A binder for this site on gamma-butyrobetaine dioxygenase from Planctomycetia has to match two kinds of surface at once. One is a stretch of loop in which a glutamate sits beside a tryptophan. The other is a set of strands where aliphatic and aromatic side chains lie near an arginine. On both, covering nonpolar atoms can also strip water from a charged group, which then needs another partner.

Target sequence: MSNVPLDLQALRELGRLHVVWNDGETDFPFVFLRRQCQCAQCVNEWTGEQILDPASVSDDISVESMDLVGSYAVRIHWSDGHNSGLFTWDRLRELSRLLES

The starting design is a helical minibinder of 92 residues: SRLRRALQAMLARVYREIAERAGEGMASRIMMRLASQFDMEFVYNDSRPDEIEYFFQALFRILRSELASGADVEVAKGVFKQYYDEVLRLAQ

The predicted pose of the binder on its target:
Amino acid sequence: MSNVPLDLQALRELGRLHVVWNDGETDFPFVFLRRQCQCAQCVNEWTGEQILDPASVSDDISVESMDLVGSYAVRIHWSDGHNSGLFTWDRLRELSRLLES
Amino acid sequence: SRLRRALQAMLARVYREIAERAGEGMASRIMMRLASQFDMEFVYNDSRPDEIEYFFQALFRILRSELASGADVEVAKGVFKQYYDEVLRLAQ
Repeated sequence: MSNVPLDLQALRELGRLHVVWNDGETDFPFVFLRRQCQCAQCVNEWTGEQILDPASVSDDISVESMDLVGSYAVRIHWSDGHNSGLFTWDRLRELSRLLES
Repeated sequence: SRLRRALQAMLARVYREIAERAGEGMASRIMMRLASQFDMEFVYNDSRPDEIEYFFQALFRILRSELASGADVEVAKGVFKQYYDEVLRLAQ
């Protein structure tokens, strides 16, 4: 199933990333996404263990900006200065299922 | 490009090691899962170092989820270490 979003909007007043898929929509809380970051600063690339302490992420975390990475991902520049994290469209779809469960 | 050649060489070595240890069906499935998540032409030609690092993270996640043997995961990670610094250098 294609996971390329039809639309992607950072709703800063709500603290949510709104994603429109071909078969639905997801609102991701910013704090949820920040805690799910899979970059090498947040997850040990060799062991897979989480480096990021989830409690260190402020409930007020916000998105400063976003950049598309090719046709496959979005890079999020977080208000805590973190900007090495990407979310592929497949990863966002996987995370949407986690939110629904 | 030099980045493309280095990444292709790395992926070919990873494929071979997995195929020898876990079979060609498993190696093919892992590479197809990886390729389905990325635009491989963008990865080969236009990626920044931290985007390449994320690509490696994705491959590691797939390896850990697909391979039953931790020893096979460690062999594949050993291949990455041989290419890691050069690939990141070539990305920028």

All structures and changes in binding described here come from computation, not from experiment. Each variant is compared with the baseline, the best design up to that point.

The double replacement F60Y/K77E is predicted to impair binding. In the baseline, binder F60 in helix 4 rests against target E45 and W46, while binder K77 in helix 5 lies against W46 and hydrogen-bonds to its backbone. Glutamate cannot donate that bond, but the variant cannot be placed reliably on the target, and neither replacement can be singled out.

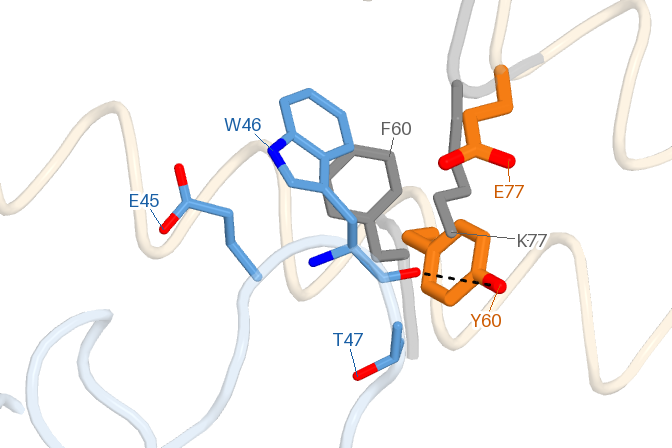
F60Y/K77E near target E45, W46 and T47, with old side chains in gray, new ones in orange and target residues in blue. In every panel, a dashed line is a polar contact in that particular model; the discussion ignores those that don't recur across predictions.

S36N, in helix 2, leaves predicted binding about the same. The serine only grazes target D90, and the asparagine leans on target M1 instead. This looks like an exchange of peripheral contacts, and the serine stays.

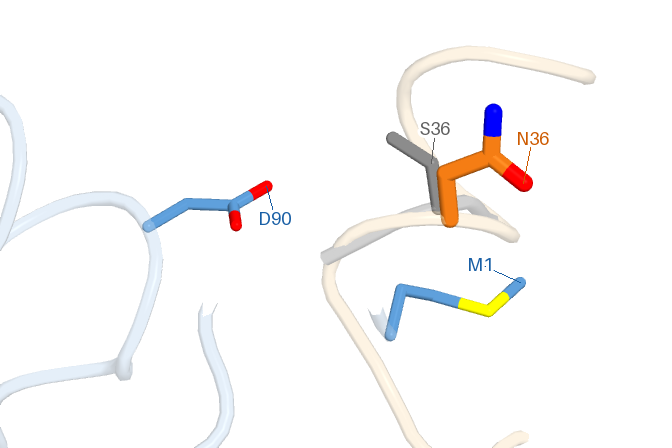
S36N with target M1 and D90.

With E53R, in helix 4, the modelled interface improves. The glutamate scarcely reaches target A40, whereas the arginine settles against it and forms a salt bridge with target E45. Reversing the charge probably helps by giving the acidic loop residue a complementary partner. This variant becomes the baseline.

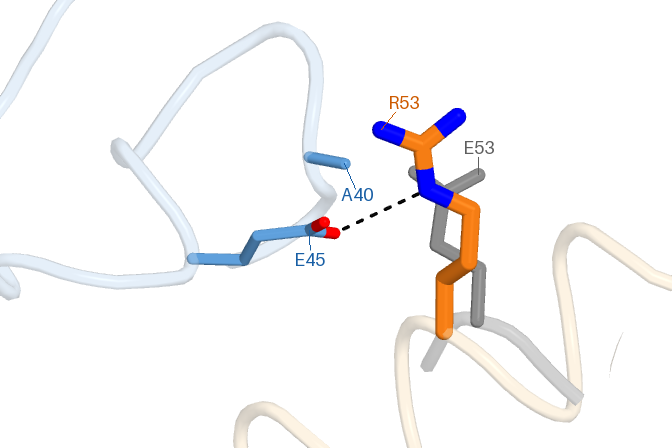
E53R with target A40 and E45.

D39F makes predicted binding far weaker. From a binder loop, the aspartate hydrogen-bonds to target S71 and touches target Y72. A phenyl ring is much bulkier and cannot make that bond, although with no dependable model of this complex the cause remains an inference.

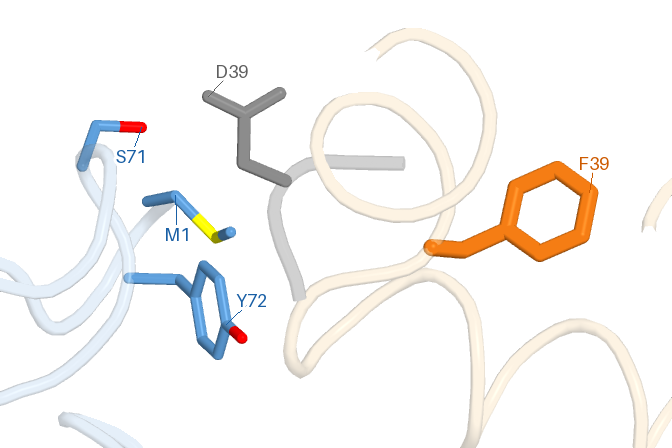
D39F laid onto the baseline pose, with target M1, S71 and Y72.

For F42Y/Q57G, predicted binding is far stronger. In helix 3, the tyrosine covers target V69, G70 and Y72, as the phenylalanine does. In helix 4, the glycine gives up the glutamine's hydrogen bond to the backbone of target V43 and most of its contact with E45. Elsewhere, binder R64 gains a hydrogen bond to the backbone of target W46, and binder Y84 loses its packing against E45. Removing a side chain may let the helix settle differently against the loop, but the contacts do not explain so large a gain or show which replacement supplies it. Both are carried forward.

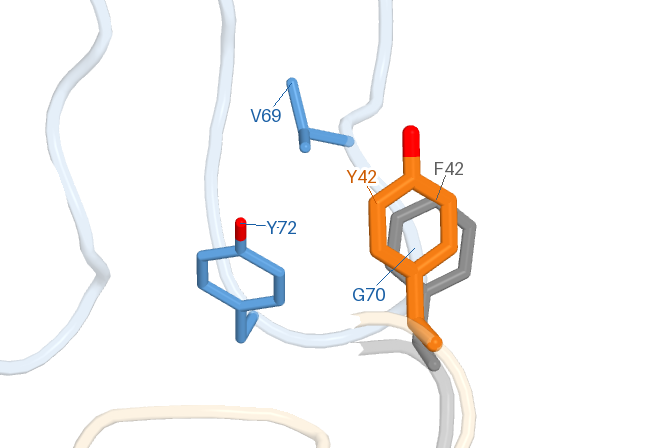
F42Y with target V69, G70 and Y72.

F60V has little effect on predicted binding. Valine only brushes target E45 and W46, which the ring covers, while binder R64 gains a hydrogen bond to the backbone of target T47 and binder D39 closes on target S71. These gains may offset the lost packing. The baseline keeps F60.

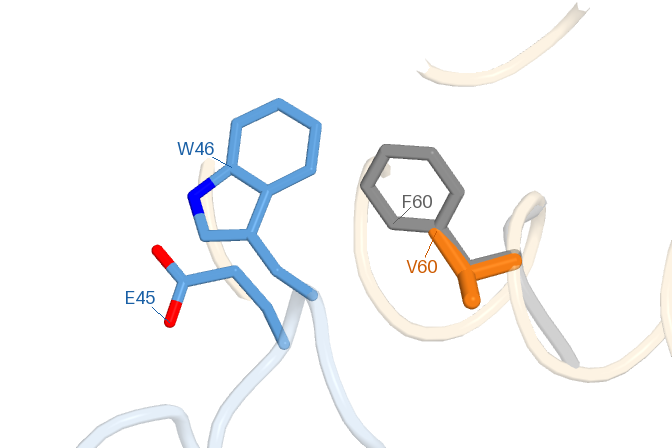
F60V with target E45 and W46.

The modelled interface deteriorates with R61Y. The arginine, in helix 4, lies against target Q38, but the tyrosine finds no lasting contact. A long, flexible side chain seems better able to reach this loop residue than a rigid ring.

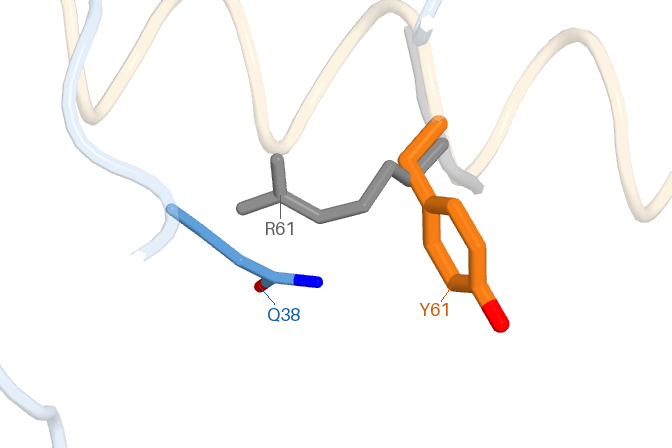
R61Y with target Q38.

R53Y is predicted to impair binding severely. Tyrosine preserves the contact with target A40 but loses the salt bridge to E45. This separates the arginine's two roles and suggests that charge pairing matters more here than covering the alanine.

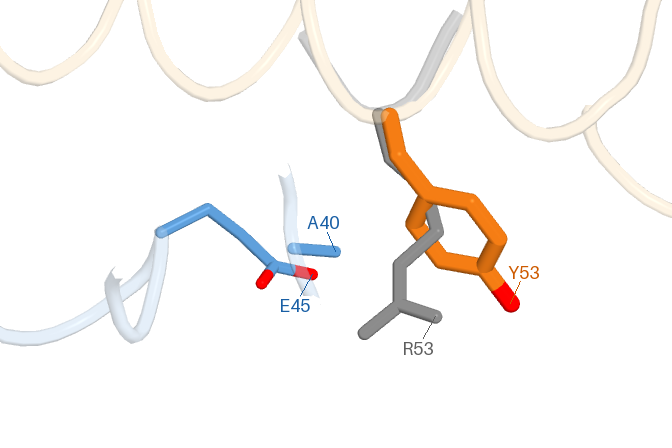
R53Y with target A40 and E45.

After K81R, in helix 5, predicted binding is essentially unchanged. Both side chains rest on target W46, and both offer the indole an aliphatic stem ending in a positive charge. An added contact between binder D39 and target S71 brings no evident benefit, and the lysine is retained.

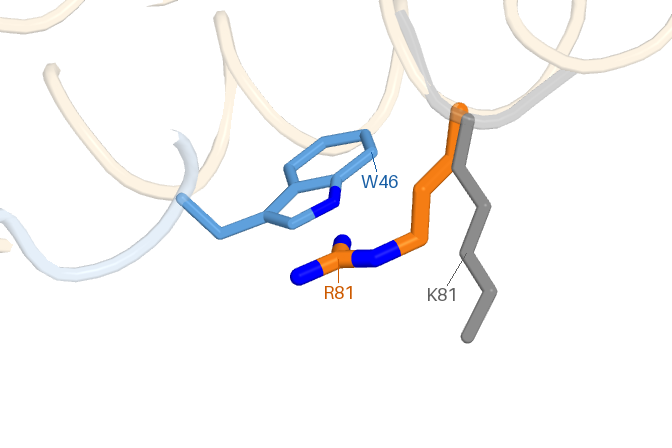
K81R with target W46.

With D39V, the modelled interface deteriorates sharply. Valine still touches target Y72 but cannot hydrogen-bond to S71. Since a small and a large hydrophobic residue both fare badly here, loss of the polar interaction is a likelier cause than bulk alone.

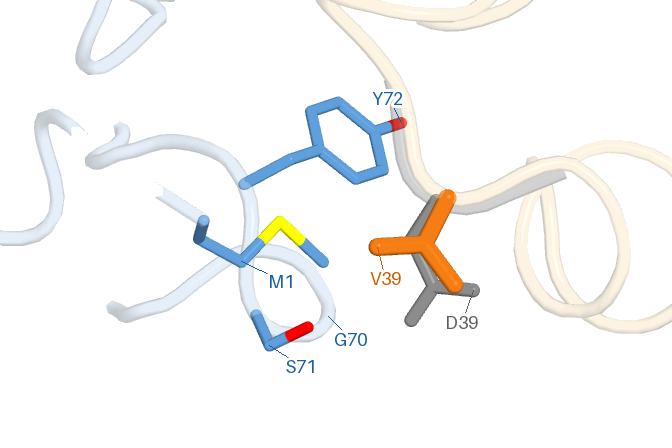
D39V with target M1, G70, S71 and Y72.

F60W gives weaker predicted binding. The indole keeps contact with target E45 and W46 and adds a hydrogen bond to the E45 backbone, and binder Y84 regains its packing on E45. However, binder R64 loses its bond to the W46 backbone. The larger ring may disturb the fit of the loop, at a cost that the new hydrogen bond does not repay.

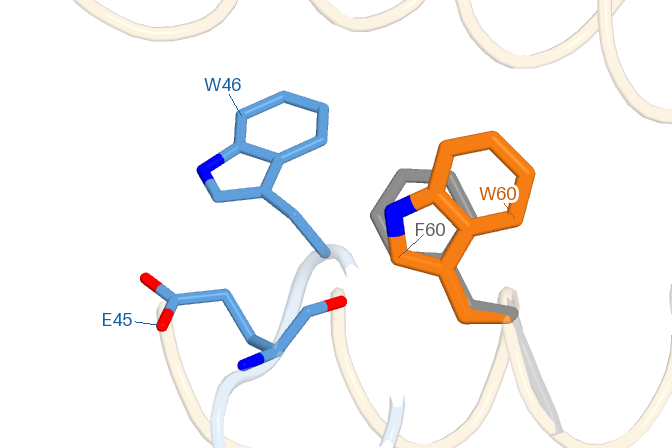
F60W with target E45 and W46.

Predicted binding holds steady with A68P. Neither residue makes a persistent contact with the target from this binder loop, which apparently tolerates the restricted backbone of proline. The replacement is not kept.

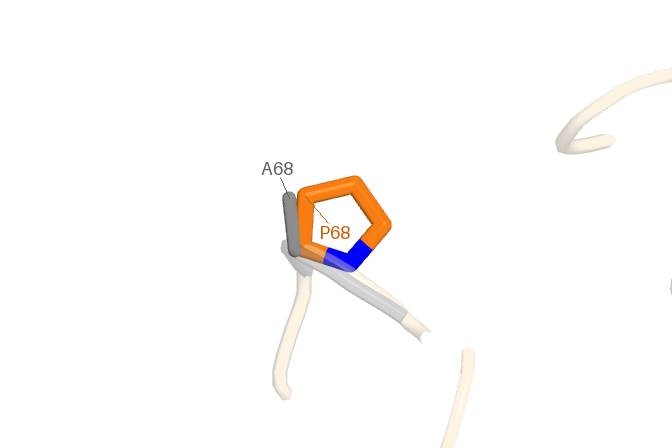
A68P, with no target residue close enough to be drawn.

F80M, in helix 5, is predicted to improve binding. Both residues lie against target W46, but the flexible thioether may adapt to the indole better than a phenyl ring. Nearby, binder F60 shifts from target E45 to T47, binder Y84 packs against E45 again, and binder R64 loses its bond to the W46 backbone. Losing that bond is thus not always costly, and the gain may reflect repacking of the whole group. M80 joins the baseline.

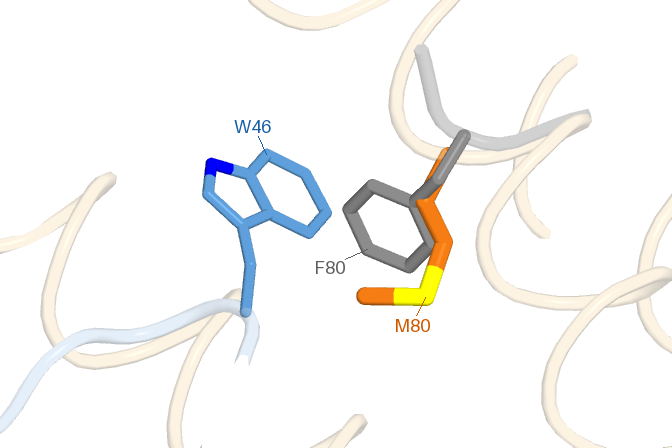
F80M with target W46.

F38M/F60I makes no appreciable difference to predicted binding. Methionine in the binder loop maintains the contact with target Y72, and isoleucine keeps W46 while releasing T47. Binder D39 and R64 gain hydrogen bonds to the backbones of target S71 and W46 respectively, while binder Y84 loses packing on E45. Neither phenyl ring appears essential, but the baseline stands.

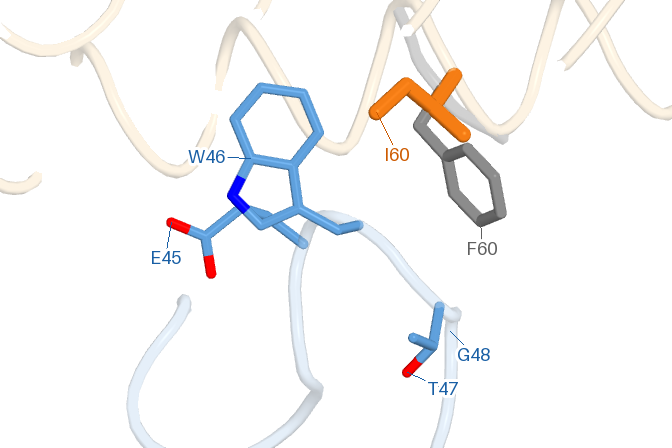
F60I with target E45, W46, T47 and G48.

Predicted binding is weaker for R48N/R61L. Asparagine removes a positive charge from a binder loop close to target R75, which should in principle ease repulsion, while leucine only skims target Q38 and G48. Despite a few new contacts elsewhere, two salt bridges disappear, from binder D50 to target R75 and from binder R53 to target E45. Their loss plausibly explains the result, though it cannot be assigned to either replacement.

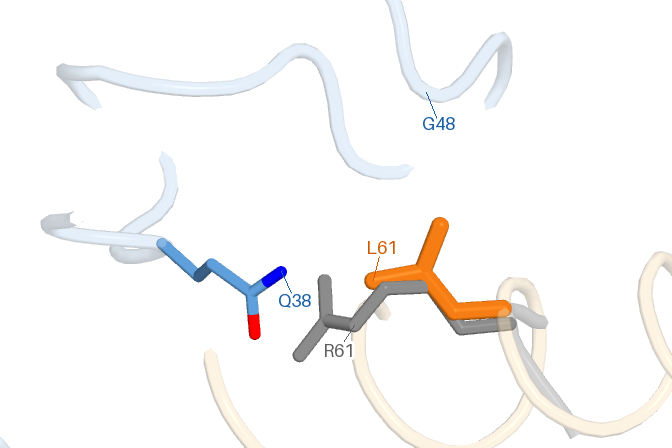
R61L with target Q38 and G48.

K77I is predicted to be roughly neutral. Isoleucine keeps the packing against target W46 without the lysine's hydrogen bond to its backbone, so nonpolar contact seems sufficient at this position. K77 remains in the baseline.

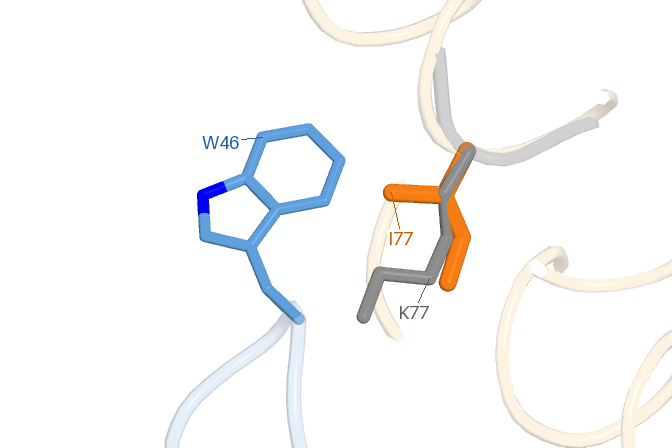
K77I with target W46.

D50L/K77M leads to much weaker predicted binding. In helix 4, leucine touches target R75 and S84 but forfeits the aspartate's salt bridge to R75, and neighbouring binder E51 loses contact with target L86. Methionine at 77 keeps the W46 packing and drops the hydrogen bond, as the tolerated isoleucine does. Suspicion therefore falls on placing leucine against a charged group, although D50L is not tested alone.

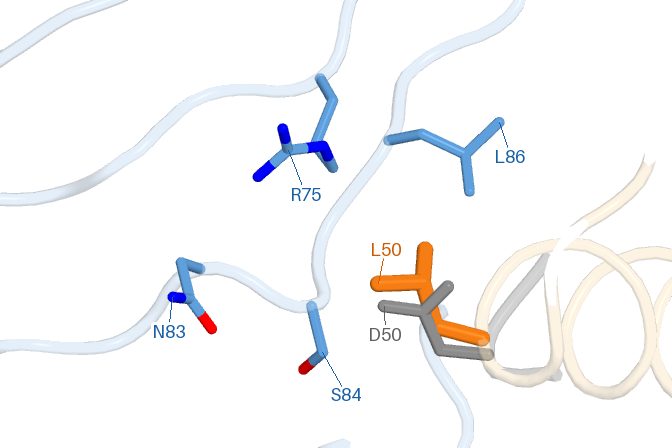
D50L with target R75, N83, S84 and L86.

The best design overall carries F42Y/E53R/Q57G/F80M, and its predicted binding is far stronger than that of the starting design.

Final sequence: SRLRRALQAMLARVYREIAERAGEGMASRIMMRLASQFDMEYVYNDSRPDEIRYFFGALFRILRSELASGADVEVAKGVMKQYYDEVLRLAQ

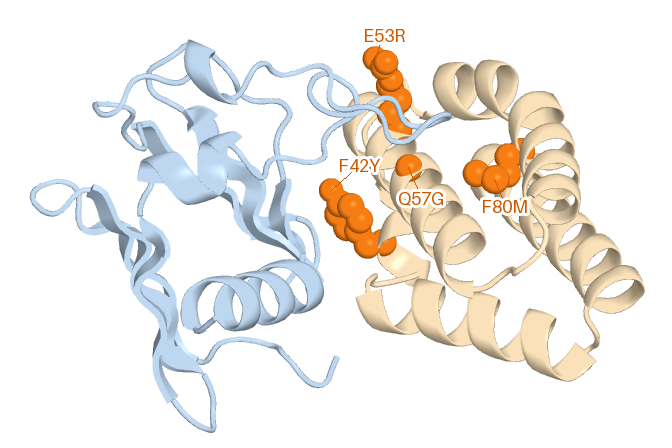
The final complex, with the target in pale blue, the binder in pale orange and the side chains that differ from the start as orange spheres.

The predictions favor a binder that supplies partners for the target's polar groups: arginine at 53 for target E45, acidic residues at 50 and 51 for target R75, and aspartate at 39 for target S71. Around target W46 they favor adaptable packing, provided by binder M80 together with F56, F60, Y84 and the side chains of K77 and K81. Binder Y42 and Y54 cover the strands, with Y42 and G57 supported only as a pair, and the long side chain of R61 reaches target Q38.

Positions 36, 38, 68, 77 and 81 allow some variation, and 60 accepts smaller aliphatic residues. The changes to avoid are tryptophan at 60, tyrosine at 61 and, above all, hydrophobic or aromatic residues in place of the charged ones at 39, 53 and probably 50, where keeping a packing contact is not predicted to make up for a lost hydrogen bond or salt bridge.